# Mutations at the interface of a minibinder and a 2Fe-2S protein

The target was the 2Fe-2S iron-sulfur cluster-binding protein from Colwelliaceae.

Target sequence: MGQVTFIETCGTVHEVEIAKGSTLLDAAIQNSIPGMPGACGGDAVCATCHCTVEDEWLNKLPEMSEDEFFMLQSMDDHQPNSRLGCQIRMKDDLDGMIVIVQDN

Starting minibinder sequence: SREEIIKKEMRKIFLALEDIYMFLKEKIEEKKKGKAEMSEKEKREVRRRQEKALSILKMFKEMAEEERLKRFIERRIEKTKELYEELMRALQ

The predicted pose of the binder on its target:
């Protein structure tokens, strides 16, 4: 288990405990966090799970796949710290991670 | 540029496909609970929307110049077809 803070663009804060190996998308759905509806279930890279990751944790994330890269490139609000929540699985060194849920 | 235009327009298609899959997943849950099943008209409309979206993705694949982008589009086409077939089988 580890804690992740999801912040909506409106400023609403959600502190969520996430089981090791679960994705940020899974956790967002389970906790009814707005902005991550997660239509595709994680096997395909989802267009609706865009978030940004605070810099402290950015270098701890797995390398972005080509699928994630091109999906993010399709987004007008794509930023250098953008990731897809279905591609981030919880692990110990991500404890305390802060992400901002984008308008999906 | 052409590649950037393709990427932005593909997002609209991805969102349309995700809407279809969310709708189908909701209908599968309703069926499990014994509620009304999809009408034949609804099934035809879903199929039409799916086929139109795939046709547009195939066009974007042909227009793309970067080989990695072509492969990405092709993988998206394959994955969306697989998911669609899986969901439609569950509604039979």
């Amino acid at each position: 288990m580890g804690q992740v803070t999801f912040i909506e663009t409106c400023g609403t804060v959600h502190e969520v405990e996430i089981a090791k190996g679960s994705t940020l998308l899974d956790a967002a759905i389970q906790n009814s966090i707005p902005g991550m509806p997660g239509a595709c279930g994680g096997d395909a890279v989802c267009a609706t799970c865009h978030c940004t990751v605070e810099d402290e944790w950015l270098n701890k994330l797995p390398e972005m796949s080509e699928d994630e890269f091109f999906m993010l490139q399709s987004m007008d609000d794509h930023q250098p710290n953008s990731r897809l929540g279905c591609q981030i699985r919880m692990k110990d060194d991500l404890d305390g991670m802060i992400v901002i849920v984008q308008d999906n | 540029s052409r590649e950037e235009i393709i990427k932005k327009e593909m997002r609209k298609i991805f969102l349309a496909l995700e809407d279809i899959y969310m709708f189908l997943k909701e209908k599968i849950e309703e069926k499990k609970k014994g509620k009304a099943e999809m009408s034949e008209k609804e099934k035809r409309e879903v199929r039409r929307r799916q086929e139109k979206a795939l046709s547009i993705l195939k066009m974007f694949k042909e227009m793309a110049e970067e080989e990695r982008l072509k492969r990405f589009i092709e993988r998206r086409i394959e994955k969306t077809k697989e998911l669609y077939e899986e969901l439609m089988r569950a509604l039979q």

All structures were computed, and every effect on binding is a prediction drawn from them, not a measurement.

## Binder helix 3 at the target helix, and helix 1 at the A47 loop

The first mutant carried F72M in binder helix 3, where the phenylalanine had rested against target D67, F70 and M71. Given this mutation, binding was expected to be greatly diminished, and the starting design remained the baseline. The mutant could not be placed reliably on the target, so its contacts were unknown. A flexible methionine may have been a poor substitute for a broad, rigid ring.

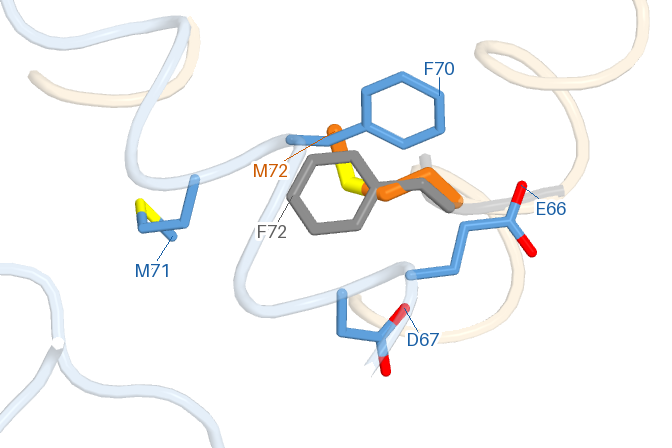
Binder F72M beside target E66, D67, F70 and M71, with the old side chain in gray, the new one in orange and target residues in blue. Throughout, dashed lines are the polar contacts of just the one model drawn; the text goes by what most predictions agree on, which may be fewer bonds.

L15G was examined in binder helix 1, where the leucine had only grazed target A47 and T48. Predicted binding was diminished, and the mutation was dropped. No dependable bound structure emerged. With so little direct contact at stake, the cost may have come from glycine's tendency to destabilize helices.

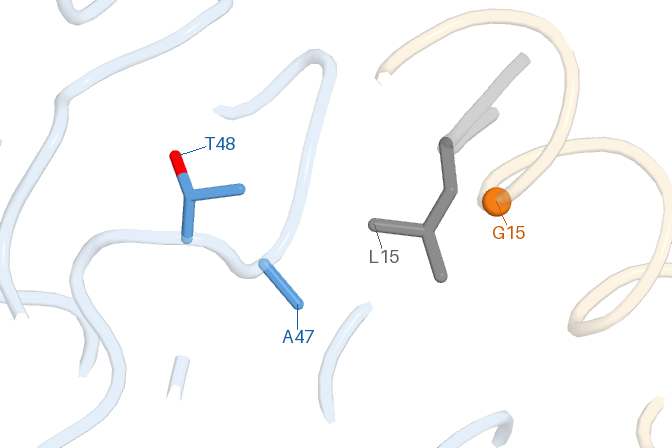
Binder L15G with target A47 and T48.

R75Q replaced a helix 3 arginine that had formed salt bridges with target E66 and D67. Relative to the baseline, it was predicted to be strongly detrimental to binding and was not kept. The mutant's position on the target was uncertain, but a shorter, neutral glutamine presumably could not replace a positive charge beside these acidic residues.

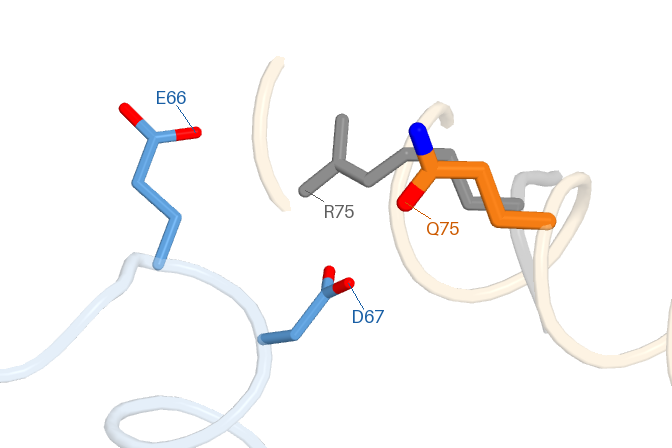
Binder R75Q with target E66 and D67.

F72L put leucine in place of the binder ring that lay against target D67, F70 and M71. The modelled interaction lost much of its strength against the baseline, so phenylalanine stayed. No trustworthy complex was obtained. Leucine is hydrophobic and favors helices, which suggested that this site also depended on the ring's size or flat shape.

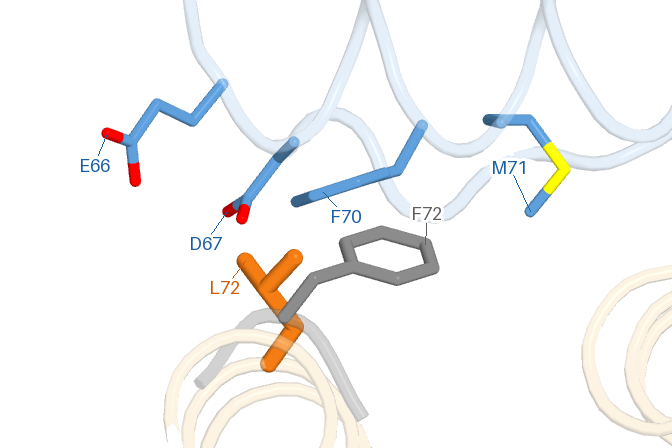
Binder F72L with target E66, D67, F70 and M71.

The L15S mutant placed a small polar residue in helix 1, where leucine had made marginal contact with target A47 and T48. Its predicted binding was judged worse than the baseline's, and it was set aside. Its binding geometry was unresolved. Serine and glycine both remove hydrophobic bulk and favor helices less than leucine does, so binder L15 may have served mainly to support the fold.

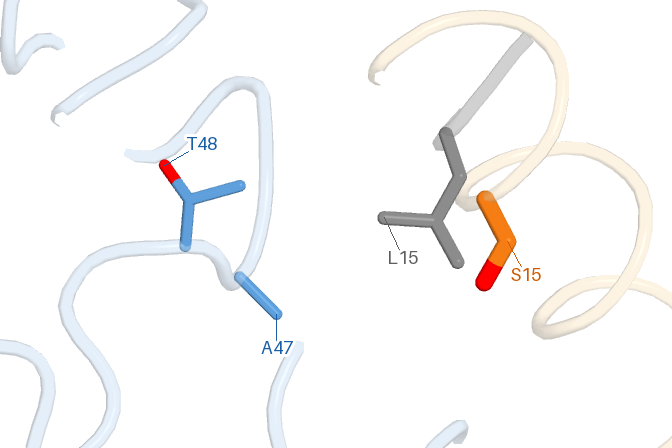
Binder L15S with target A47 and T48.

E18D shortened a helix 1 glutamate that had touched target A39 and A47 and hydrogen-bonded to T48 and the A47 backbone. With this mutation, weaker binding was expected, and the baseline was unchanged. The new contacts could not be assigned with confidence. Aspartate preserved the charge, so the likely problem was its shorter reach toward the target loop or its lower helix propensity.

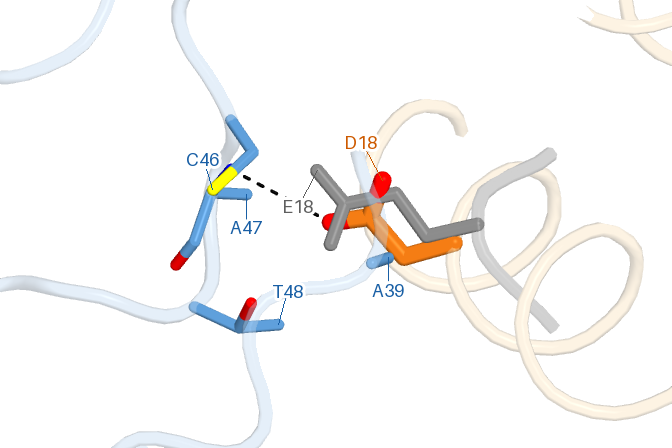
Binder E18D with target A39, C46, A47 and T48.

## Binder positions 7 and 76, near target F70 and M71

K7L was examined near the start of helix 1, where the lysine had lain against target F70 and Q73 and hydrogen-bonded to Q73. Predicted binding was greatly enhanced, and the mutant became the baseline. The leucine contacted target F70 and S74, giving up the bond to Q73. A nonpolar side chain probably suited the surface beside the F70 ring better than a charged one, and an exposed hydrogen bond is often worth little because water competes for it.

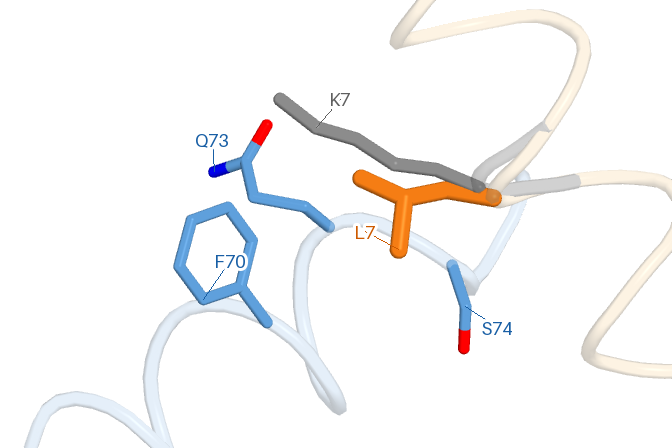
Binder K7L with target F70, Q73 and S74.

R76Q was then made in helix 3. This arginine had paired with target D67 in the starting design, but in the K7L baseline it touched target M71 and hydrogen-bonded to the V45 backbone. The mutation was predicted to benefit binding and was carried forward. The glutamine bonded to the backbone of target A44 instead. Elsewhere, binder F14, M22 and K25 gained contacts with target S74, P37 and G38, respectively, while the hydrogen bonds from binder R11 to target A47 and from binder E18 to target T48 disappeared. Removing a charge from beside V45 and M71 may have helped, although the wider rearrangement obscured the cause.

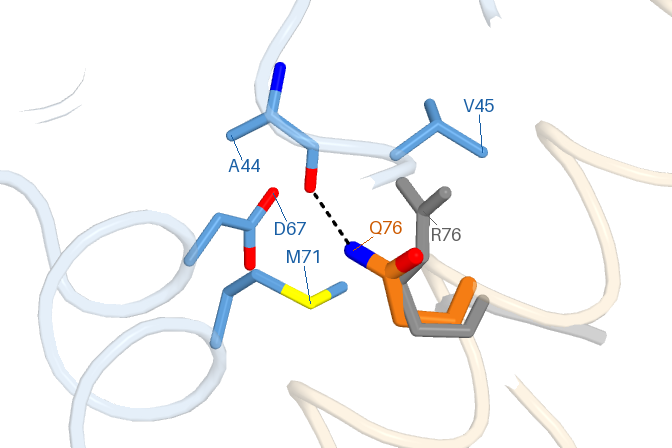
Binder R76Q with target A44, V45, D67 and M71.

Q76Y exchanged that glutamine, with its bond to the target A44 backbone, for tyrosine. The computed interaction gained strength, and the design carrying K7L and Y76 became the baseline. The tyrosine settled against target M71. Binder R11 and E18 recovered their hydrogen bonds to target A47 and T48, while binder K79 lost a salt bridge to target D43 and contact with V45. The gain plausibly reflected an aromatic ring meeting the methionine, together with better seating on the loop.

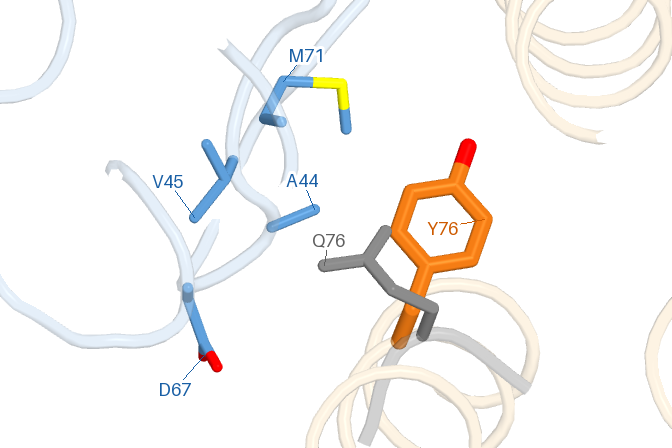
Binder Q76Y with target A44, V45, D67 and M71.

## The binder's aromatic residues around target M71

The F72I mutant introduced a beta-branched residue where the helix 3 phenylalanine still covered target D67, F70 and M71. Its predicted binding was judged far worse than that of the baseline, and it was discarded. No reliable bound arrangement was found. Like methionine and leucine, isoleucine apparently could not reproduce the fit of the ring.

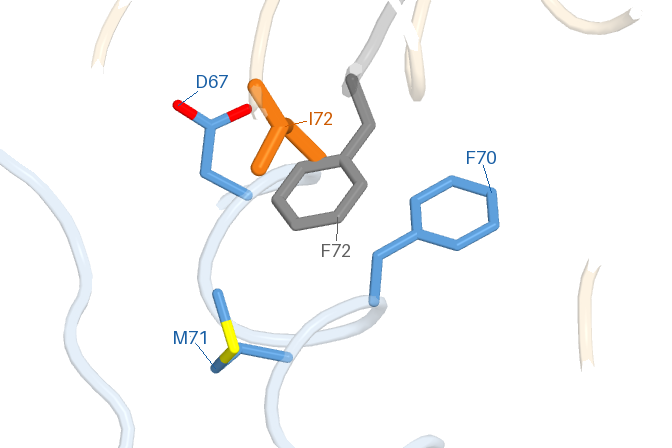
Binder F72I with target D67, F70 and M71.

F72V put a still smaller side chain in place of the same ring over target D67, F70 and M71. Given valine, binding was expected to be much weaker, and the baseline stood. The valine touched target E66, D67 and F70 but did not reach M71, and binder L7 picked up contact with target Q73. Reduced coverage of the target's hydrophobic patch was a likely cause, consistent with the other replacements at this position.

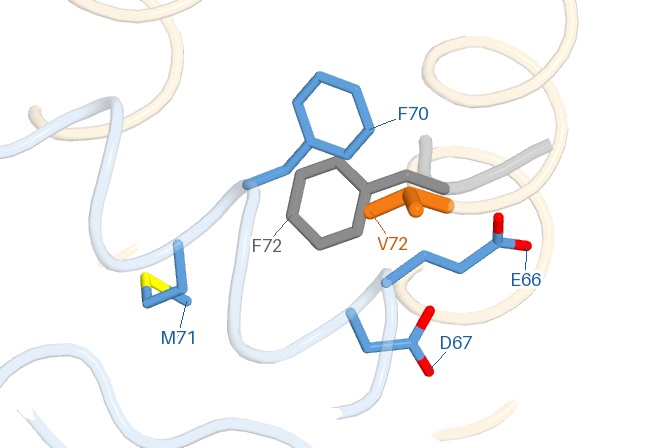
Binder F72V with target E66, D67, F70 and M71.

F14Y added a hydroxyl to the helix 1 ring that had leaned on target M71. Predicted binding was sharply diminished by it, and phenylalanine was retained. The tyrosine kept the M71 contact and also reached target A47, while binder L83 lost contact with target G41. These small shifts did not explain so large a loss. One possibility was that the hydroxyl became buried without a hydrogen-bond partner.

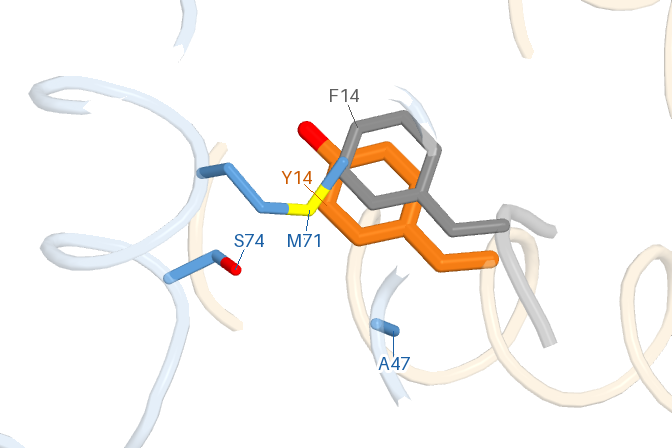
Binder F14Y with target A47, M71 and S74.

Y76N replaced the helix 3 tyrosine resting on target M71 with a short amide. Relative to the baseline, it was predicted to be detrimental and was not adopted. The asparagine only brushed target V45 and M71. The bonds from binder R11 to target A47 and from binder E18 to target T48 were lost, although new contacts included a salt bridge from binder K79 to target D43. This largely reversed the changes seen with Q76Y, supporting the inference that a ring suited this position better than an amide.

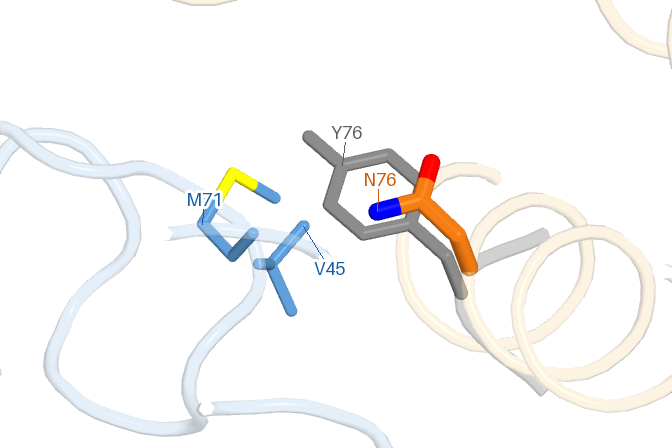
Binder Y76N with target V45 and M71.

## Contacts with the target's loops

K25R altered a helix 1 lysine that had donated hydrogen bonds to the backbone of target A39 and C40. The modelled interaction lost strength against the baseline, so lysine was kept. The arginine held the bond to A39 but not the one to C40. Binder Y76 and K79 gained contact with target V45, while binder R11 and E18 lost their respective bonds to target A47 and T48. The bulkier guanidinium group may have fitted this backbone less well and shifted the binder along the loop.

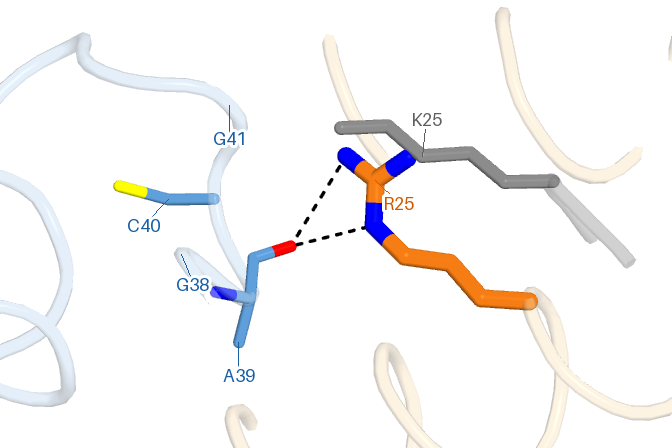
Binder K25R with target G38, A39, C40 and G41.

The E18F mutant replaced the helix 1 glutamate that had contacted target A39 and hydrogen-bonded to T48 and the A47 backbone. Its computed binding was judged worse, and the baseline was retained. The phenylalanine spread across target P37, A39, C46 and T48, but its ring could not make those hydrogen bonds. Together with E18D, this suggested that the site favored a polar group with glutamate's reach over added nonpolar contact.

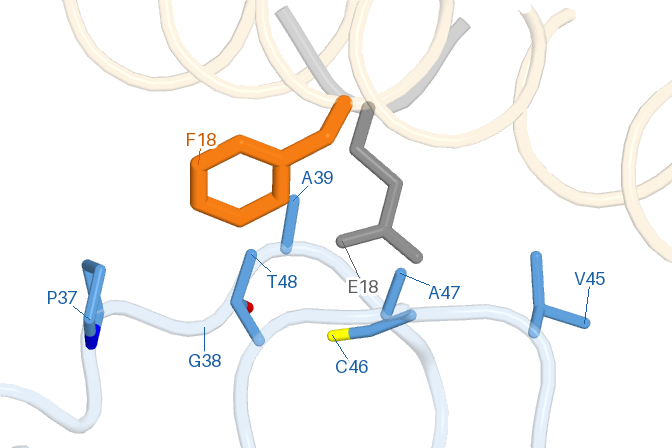
Binder E18F with the target loop, including P37, A39, C46, A47 and T48.

K79M removed the charge from a helix 3 lysine that had lain along target D43 and A44, bonded to the D43 backbone and formed a salt bridge with D67. Given this mutation, diminished binding was expected, and it was not carried forward. The methionine touched only target A44, and binder L83 lost contact with target C40 and G41. Because methionine roughly mimics lysine's nonpolar stem, the loss probably traced to the missing amino group.

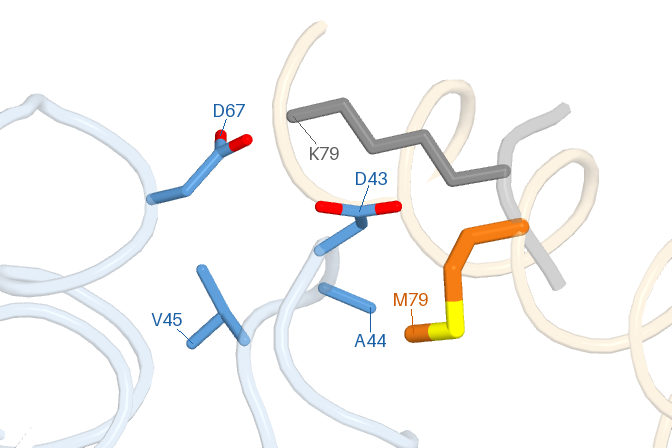
Binder K79M with target D43, A44, V45 and D67.

R11G was examined in helix 1, where the arginine had stretched across target S74 and M75 and hydrogen-bonded to the A47 backbone. Predicted binding was reduced, and the baseline held. The glycine made only faint contact with target S74. The salt bridge from binder K8 to target D76 also vanished, as did the contacts of binder L83 with target C40 and G41. Both the missing side chain and a more flexible helix may have contributed.

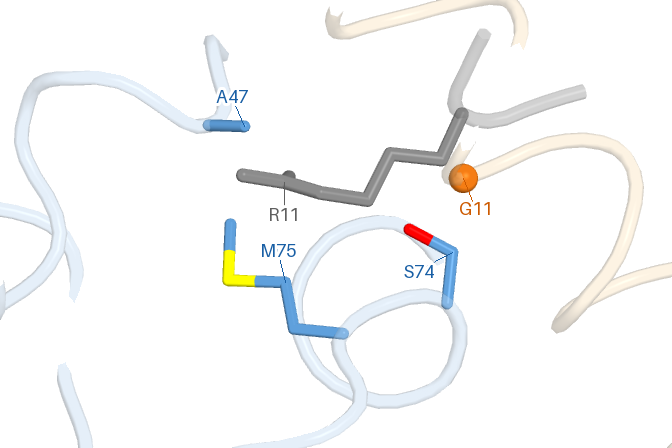
Binder R11G with target A47, S74 and M75.

## The whole interface

The best design carried K7L and R76Y, the latter reached by way of glutamine. It was predicted to bind far better than the starting design, and its interface was modelled with confidence.

Best design sequence: SREEIILKEMRKIFLALEDIYMFLKEKIEEKKKGKAEMSEKEKREVRRRQEKALSILKMFKEMAEEERLKRFIERYIEKTKELYEELMRALQ

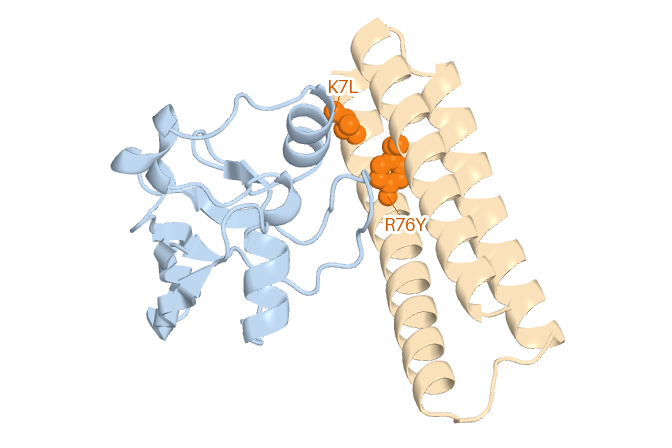
The final complex, with the target in pale blue, the binder in pale orange and the side chains that differ from the start as orange spheres.

The predictions favored a binder that covered target F70 and M71 with nonpolar side chains: leucine at binder position 7, phenylalanine at 14 and 72, and tyrosine at 76. Beside this patch, they favored positive charge, with binder R75 facing target E66 and D67, and binder K79 facing target D67 and the D43 backbone. Along the target loop from A39 to T48, they preferred the long hydrogen-bonding side chains of binder R11, E18 and K25. Leucine was also preferred at binder position 15, perhaps for structural support.

The changes most to be avoided, by these predictions, were an aliphatic residue at binder position 72, a hydroxyl on the ring at 14, and a neutral amide in place of arginine at 75. Lesser penalties followed from shrinking binder residues 11, 15 or 76, or from making 18 or 79 nonpolar. Even the charge-preserving mutations E18D and K25R were disfavored, suggesting that a binder for this target needs side chains matched to the loop in length and shape as well as in chemistry.